Mutating an antibody Fv against TrpR, YerC/YecD

The target is the bacterial protein TrpR, YerC/YecD.

Target sequence: MELEKQLQSKETRELARAILRLRNEEEALMFFRDLFTLEELADASRRWAVARMLEKKMTFDEIERKTGMSSATIARVNYWIHHGMGGYKLMLKRCS

Starting Fv: VH: QVQLQESGPGLVKPSQTLSLTCSFSGFSLSTEGMGVGWIRQPSGKGLEWLAYILFDDDKAYNPSLKSRLTISKDTSKNQVSLKITSVTAADTAVYFCARIFHGVLDYWGQGTLVTVSS VL: DIQMTQSTSSLSASVGDRVTITCRASQRVLEFLAWYQQKPGKAVKLLIYYASNLESGVPSRFSGSGSGTDYTLTISSLQQEDFATYFCQQELTGEYTFGQGTKLEIK

Computed backbone of the complex, before any changes:
Amino acid sequence: MELEKQLQSKETRELARAILRLRNEEEALMFFRDLFTLEELADASRRWAVARMLEKKMTFDEIERKTGMSSATIARVNYWIHHGMGGYKLMLKRCS
Amino acid sequence: QVQLQESGPGLVKPSQTLSLTCSFSGFSLSTEGMGVGWIRQPSGKGLEWLAYILFDDDKAYNPSLKSRLTISKDTSKNQVSLKITSVTAADTAVYFCARIFHGVLDYWGQGTLVTVSS
Amino acid sequence: DIQMTQSTSSLSASVGDRVTITCRASQRVLEFLAWYQQKPGKAVKLLIYYASNLESGVPSRFSGSGSGTDYTLTISSLQQEDFATYFCQQELTGEYTFGQGTKLEIK
């Protein structure tokens, strides 16, 4: 099995480098609003919130009640925490 | 070249503990996203996942067997071990180990037959 | 737990045929599903990962598709070496579960 080829693309690496140039929350909100559709931004924000709830040891049932997200979607976030590239773990540690 | 090799006792008496070792090469269990899983197959039947252990020592077990299973790793020796306690004839199967790479069982060993017989 | 059902346990076909094998999950698995080939006396081989991605070294006649609870493996032009048993497997929940297998027999 090969690693995700999209992460190797010039376009994706250029976007990652642009994100590194953001200096504060206001600049991040400006860039994300221009970059994403509102639906994409909302979905990403909910995934991040679920990741934080999972780190706090909330059960899937508790997260469903608080957020209204399906158990399948919560399981997907949990999958990437354990089997992903380590990005959730990294940022959960930094934002704790 | 990713390779995994199972080793086990071949024959085990009922009520004893079955010990299996997976020896592997071509990857390290210290690498992000890596793990090793154990799967078994009774003769003429399907595949049954038993347990896995990941690079960060995260473990999971098949809930129907959890009380009888222990998985461990020795990263420096490139080995993963599985113990199954209190075996019965229902534990007779071919036992496979396989690499987990970002959640996917992408390379499997050839399997080792274990027979539980009095 | 998520149960994986392969409704066909045995399937016969001829060299050159298009073959489809189906797999149904008891709950949505969000394309975290793999397909495997097993031949007697050989290591199990990964064919498809994340529902539709072809593993390196697997012939392009193999493809995977599906979403939600329903997934398929397709062999577009069956070859003699494709005689084997095929399993689906879900990995979404961290409790890996396999379908019971579909044995493909060459007529």

Every structure here is predicted, and every statement about binding rests on a computed assessment of its interface, with nothing measured.

The first variant, with each chain numbered sequentially, is heavy Y52->F + heavy G103->S + light F32->W + light L92->R. It comes out far behind the start in the prediction. Originally, heavy Y52 rests on target H83, heavy G103 grazes target Y79 and H83, and light F32 and L92 both touch target R76. An arginine beside R76 could be repelled, but the variant has no reliable placement and no single mutation can be blamed.

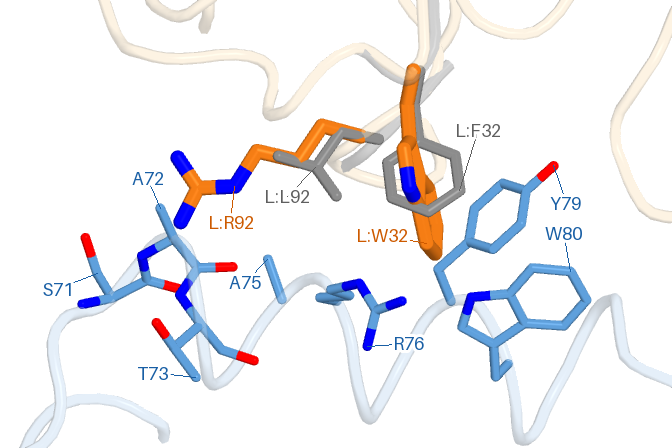
Light F32->W and L92->R are laid onto the earlier pose near target R76, Y79 and W80, with old side chains gray, new ones orange and target residues blue. Only one of the repeated predictions is pictured each time, with dashes for its possible hydrogen bonds; the text counts only contacts that most of the models share.

Light F32->T, also made from the start, is predicted to be neutral. Phenylalanine lies against target R76, Y79 and W80, whereas threonine reaches only Y79, so the large ring seems dispensable. The start remains the best design so far.

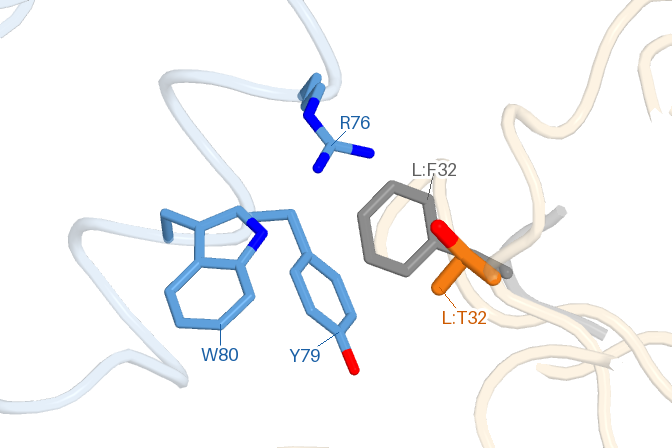
Light F32->T is shown beside target R76, Y79 and W80.

Light Y49->F comes out level with the start in the prediction and is not kept. Either ring at this framework position touches target M1, suggesting that the hydroxyl adds little. Elsewhere, light E91 loses its hydrogen bond to target Y79 at no evident cost.

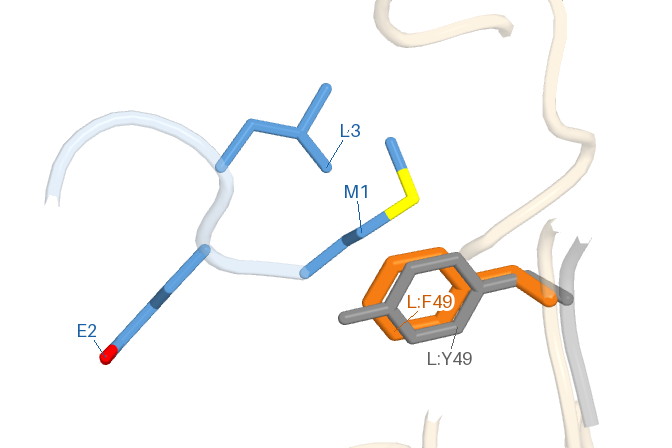
Light Y49->F appears with target M1, E2 and L3.

With light F32->M, predicted binding is about unchanged, and the start is retained. The flexible side chain keeps target Y79 and W80 but gives up R76. Light Y50 picks up target W80 and light L92 picks up target A72, which may compensate.

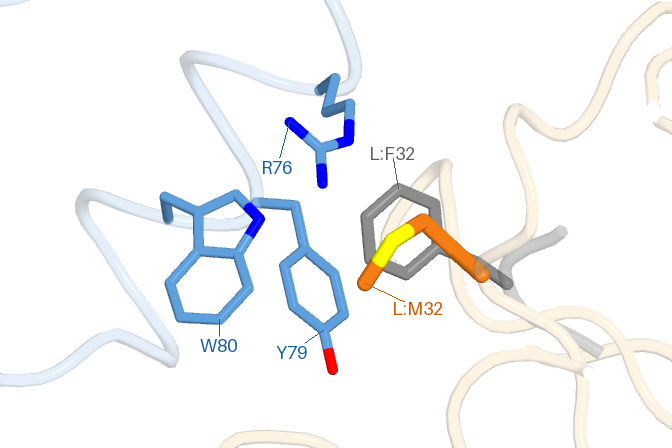
Target R76, Y79 and W80 are drawn around light F32->M.

Light Y96->H is predicted to weaken binding relative to the start. This CDR-L3 tyrosine only brushes target H83, yet the histidine variant cannot be placed with confidence. So slight a contact does not explain the loss.

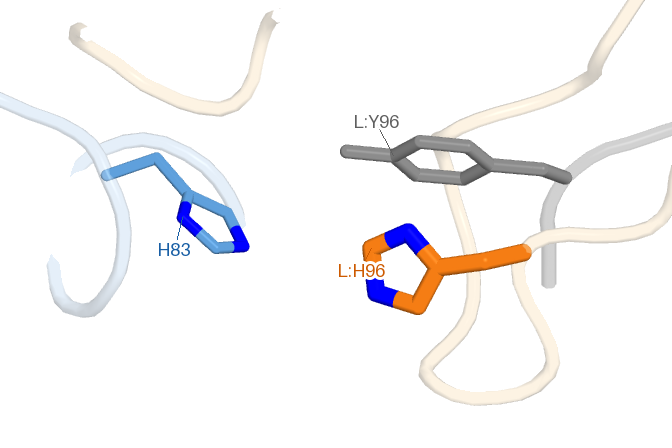
Light Y96->H is shown with target H83.

Heavy D106->L underperforms the start in silico. The aspartate, at the base of CDR-H3, sits against target M1, and with leucine the binding arrangement becomes uncertain. A polar, acidic group plausibly suits the beginning of the target chain better than a hydrocarbon that cannot accept hydrogen bonds.

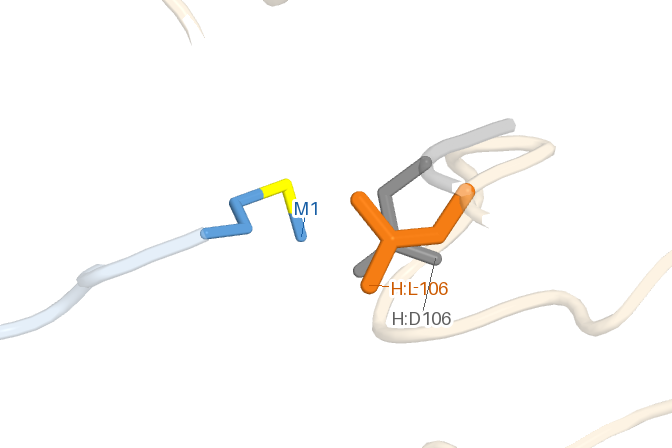
Heavy D106->L is shown with target M1.

Light Y96->P is predicted to be deleterious, leaving the start as the best design so far. No dependable model shows what becomes of the glancing contact with target H83. Since histidine also falls short, the tyrosine may help shape its loop or support the pairing of heavy and light chains.

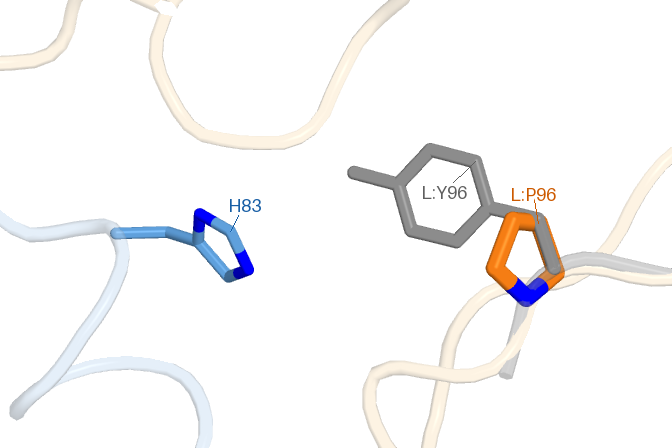
Light Y96->P is overlaid on the earlier pose beside target H83.

Heavy H102->M is predicted to strengthen binding and is carried forward. The CDR-H3 histidine hydrogen-bonds to the backbone of target H83 and G84. Methionine gives up those bonds, keeps the main-chain bond to target Y79 and the contact with M85, and adds packing against W80. Nonpolar contact between a tryptophan and a methionine appears to be worth more here than the polar bonds. Other shifts may contribute: heavy R99 now bonds to the backbone of target M1, and the backbone of light L30 bonds to target R76, although heavy L54 leaves target H83.

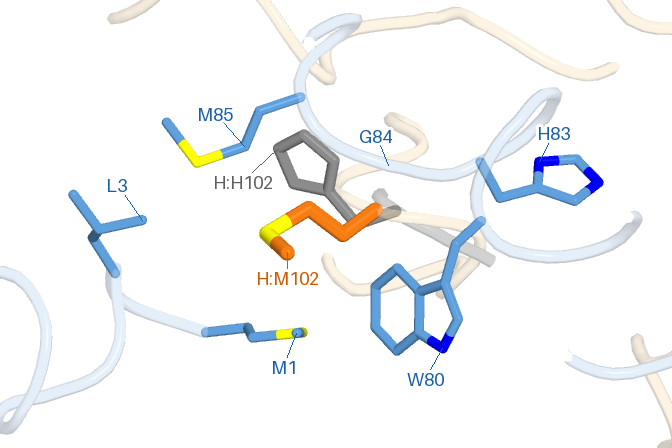
Heavy H102->M is drawn among target W80, H83, G84 and M85.

Heavy M102->L outperforms the methionine design in silico and becomes the best design so far. Leucine preserves the main-chain bond to target Y79 and the packing against W80, while touching G84 in place of M85. Its branched side chain is less flexible than methionine, so it may fill this spot while giving up less freedom of motion.

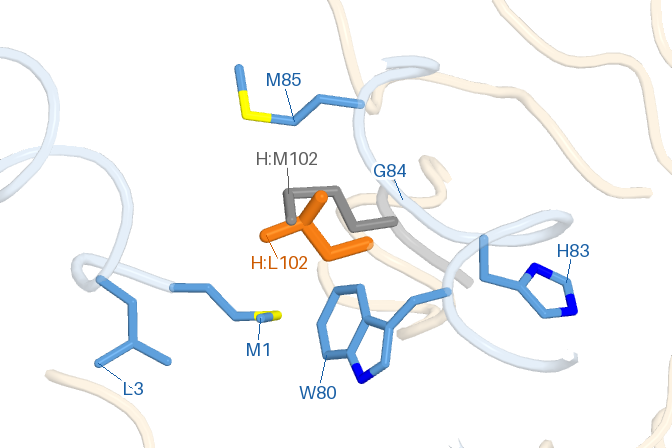
Heavy M102->L appears with target W80, H83, G84 and M85.

Added to the leucine design, heavy E32->P is predicted to be neutral and is not retained. Both residues touch target M85 from CDR-H1. The salt bridge that the glutamate makes with target K89 in the starting model is already absent, which may be why its charge is expendable.

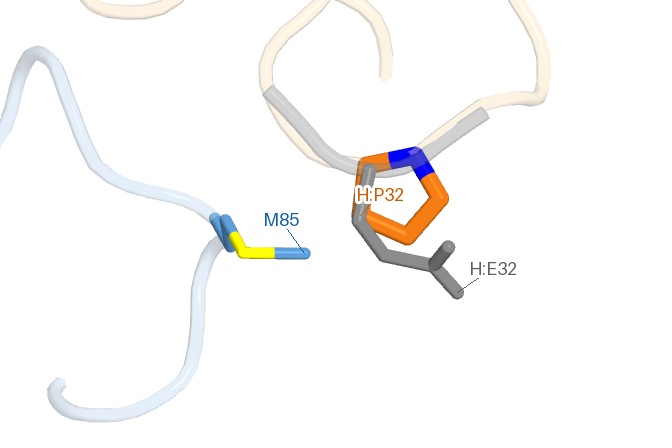
Heavy E32->P is shown next to target M85.

Heavy M34->N + heavy L102->Y + light Y49->L + light E55->V is predicted to diminish binding sharply. In the best design so far, heavy L102 fits against target W80 and G84, light Y49 covers target M1 and L3, and light E55 bonds to the M1 backbone. Heavy M34 has no consistent target contact. Tyrosine may crowd the leucine's site, and a valine side chain cannot hydrogen-bond, but without a trustworthy model of the variant these remain conjectures.

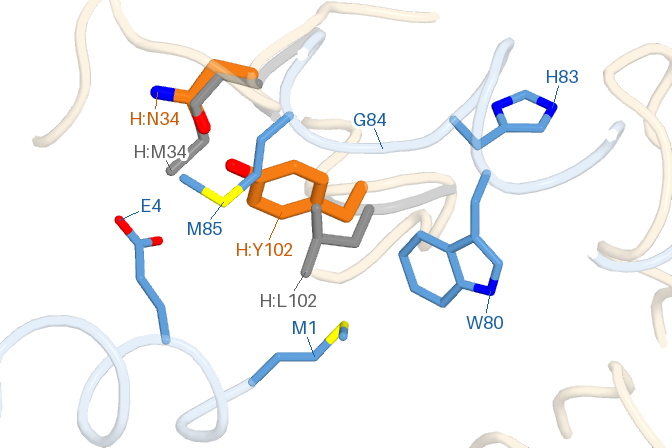
Heavy L102->Y and M34->N are laid onto the earlier pose, with target W80, H83, G84 and M85.

Heavy F101->S + light Y50->A + light E91->M + light Y96->S comes out far behind the leucine design in the prediction. It removes the rings that heavy F101 sets against target M1 and E4, light Y50 against target M1, and light Y96 against target H83. It also alters light E91, next to target Y79. No convincing complex emerges, perhaps because so much aromatic surface disappears at once.

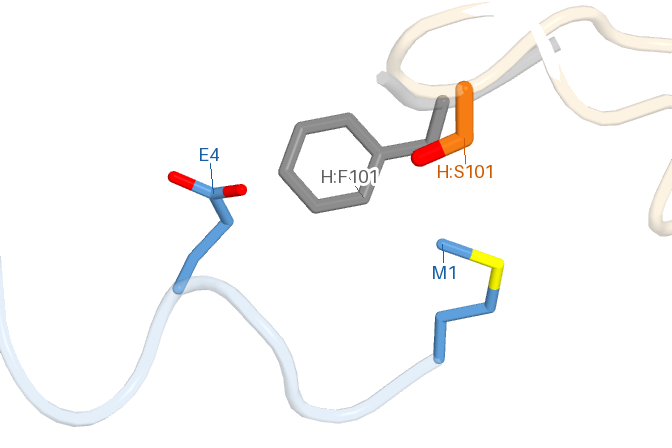
Heavy F101->S is shown with target M1 and E4.

Heavy L102->Q + heavy G103->I + heavy V104->I + light Y49->M underperforms the leucine design by a wide margin in silico. Its position on the target is unresolved. Glutamine brings a polar amide to where leucine meets target W80, and isoleucine adds bulk where glycine skims target Y79 and H83. Heavy V104 and light Y49 both contact target M1 before mutation, so any of these changes could matter.

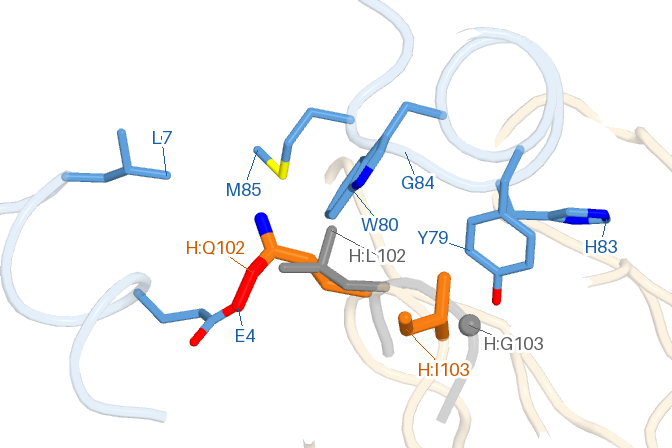
Heavy L102->Q and G103->I appear with target Y79, W80, H83 and G84.

Heavy F55->W + heavy F101->L + heavy D106->Y + light E91->S is predicted to be strongly deleterious, so the leucine design stands. The tryptophan extends a contact with target M85 to G86, and heavy L101 keeps target M1 but loses E4. Heavy Y106 only grazes target M1 and L3, as light S91 does target Y79 and H83. Heavy V104 and light Y49 also let go of M1, suggesting that a looser hold on the target's N-terminus outweighs any gain.

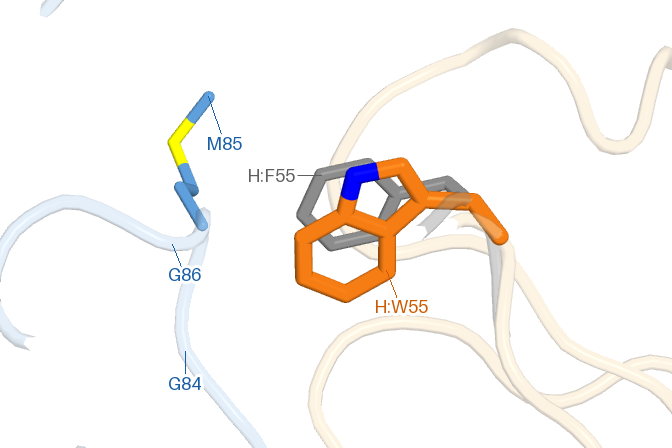
Heavy F55->W is drawn beside target G84, M85 and G86.

Heavy F101->Y + light L30->F + light F32->S + light E91->S is predicted to boost binding over the leucine design, and all four mutations are carried forward. Heavy Y101 lies against target M1 and L3 and hydrogen-bonds to the backbone of E4. Light F30 trades leucine's contacts with target A72 and R76 for a broader patch of F60, S71, A72 and A75, where small side chains plausibly leave room for a ring. Light S32 still touches target Y79, while light S91 exchanges that contact for a main-chain bond to target H83. The salt bridge from light E31 to target R76 is lost. This comparison cannot divide the credit among the mutations.

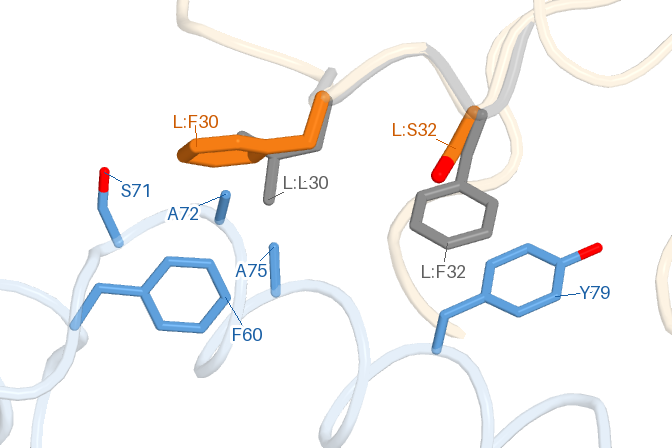
Light L30->F and F32->S are shown with target F60, S71, A72, A75 and Y79, with the old binder laid onto the new pose.

Heavy Y101->F is predicted to weaken binding greatly against the best design so far, and the tyrosine stays. The mutation removes only a hydroxyl, and with it the means to bond to the backbone of target E4, yet the complex can no longer be modelled confidently. Earlier designs settle on the target with phenylalanine here, so reliance on the hydroxyl may depend on the accompanying light-chain mutations.

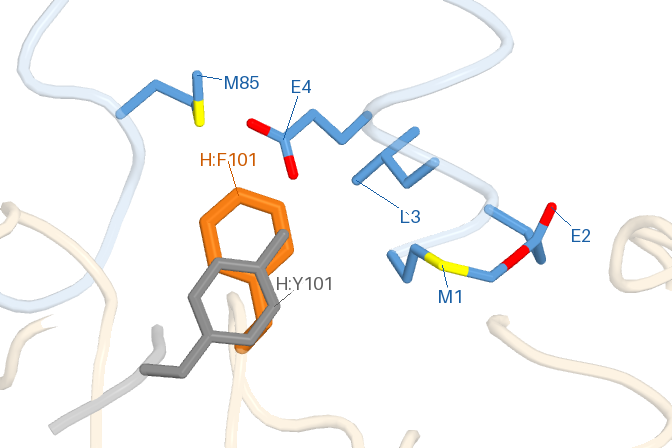
Heavy Y101->F appears with target M1, L3 and E4.

The best design overall is heavy F101->Y + heavy H102->L + light L30->F + light F32->S + light E91->S, which comes out far ahead of the start in the prediction.

Final Fv: VH: QVQLQESGPGLVKPSQTLSLTCSFSGFSLSTEGMGVGWIRQPSGKGLEWLAYILFDDDKAYNPSLKSRLTISKDTSKNQVSLKITSVTAADTAVYFCARIYLGVLDYWGQGTLVTVSS VL: DIQMTQSTSSLSASVGDRVTITCRASQRVFESLAWYQQKPGKAVKLLIYYASNLESGVPSRFSGSGSGTDYTLTISSLQQEDFATYFCQQSLTGEYTFGQGTKLEIK

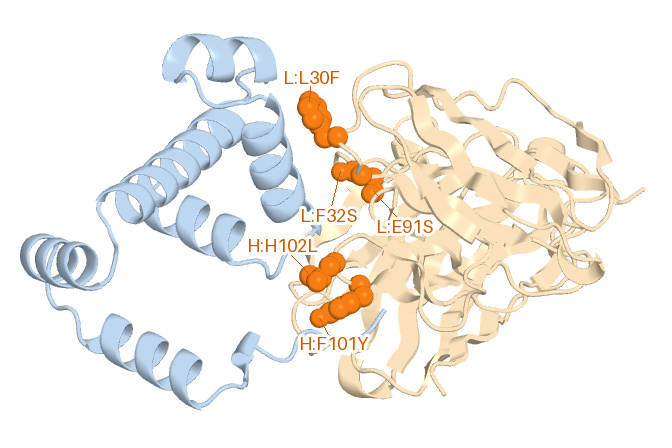
The whole final complex is shown with the target pale blue, the binder pale orange and the side chains that differ from the start as orange spheres.

Against this target, the predictions favor a heavy CDR-H3 that combines nonpolar packing with backbone hydrogen bonds. The clearest preferences are tyrosine at heavy 101, reaching the backbone of target E4, and a medium-sized hydrophobic residue at heavy 102, against target W80, where leucine leads methionine and methionine leads histidine. Target M1 is held by heavy V104 and light Y49 through packing, and by heavy R99, heavy D106 and light E55 through bonds to its backbone. In CDR-H2, heavy Y52 and F55 cover target H83 and M85, while heavy D56 and D58 pair with target K89.

On the light chain, the predictions favor keeping Y96 beside target H83. Phenylalanine at light 30 and serines at light 32 and 91 are supported only as part of a group. Light 32 tolerates smaller side chains, light 49 can lose its hydroxyl, and heavy 32 can lose its charge. The models argue against leucine at heavy 106, histidine or proline at light 96, and combinations that strip aromatic contacts or loosen the enclosure of target M1.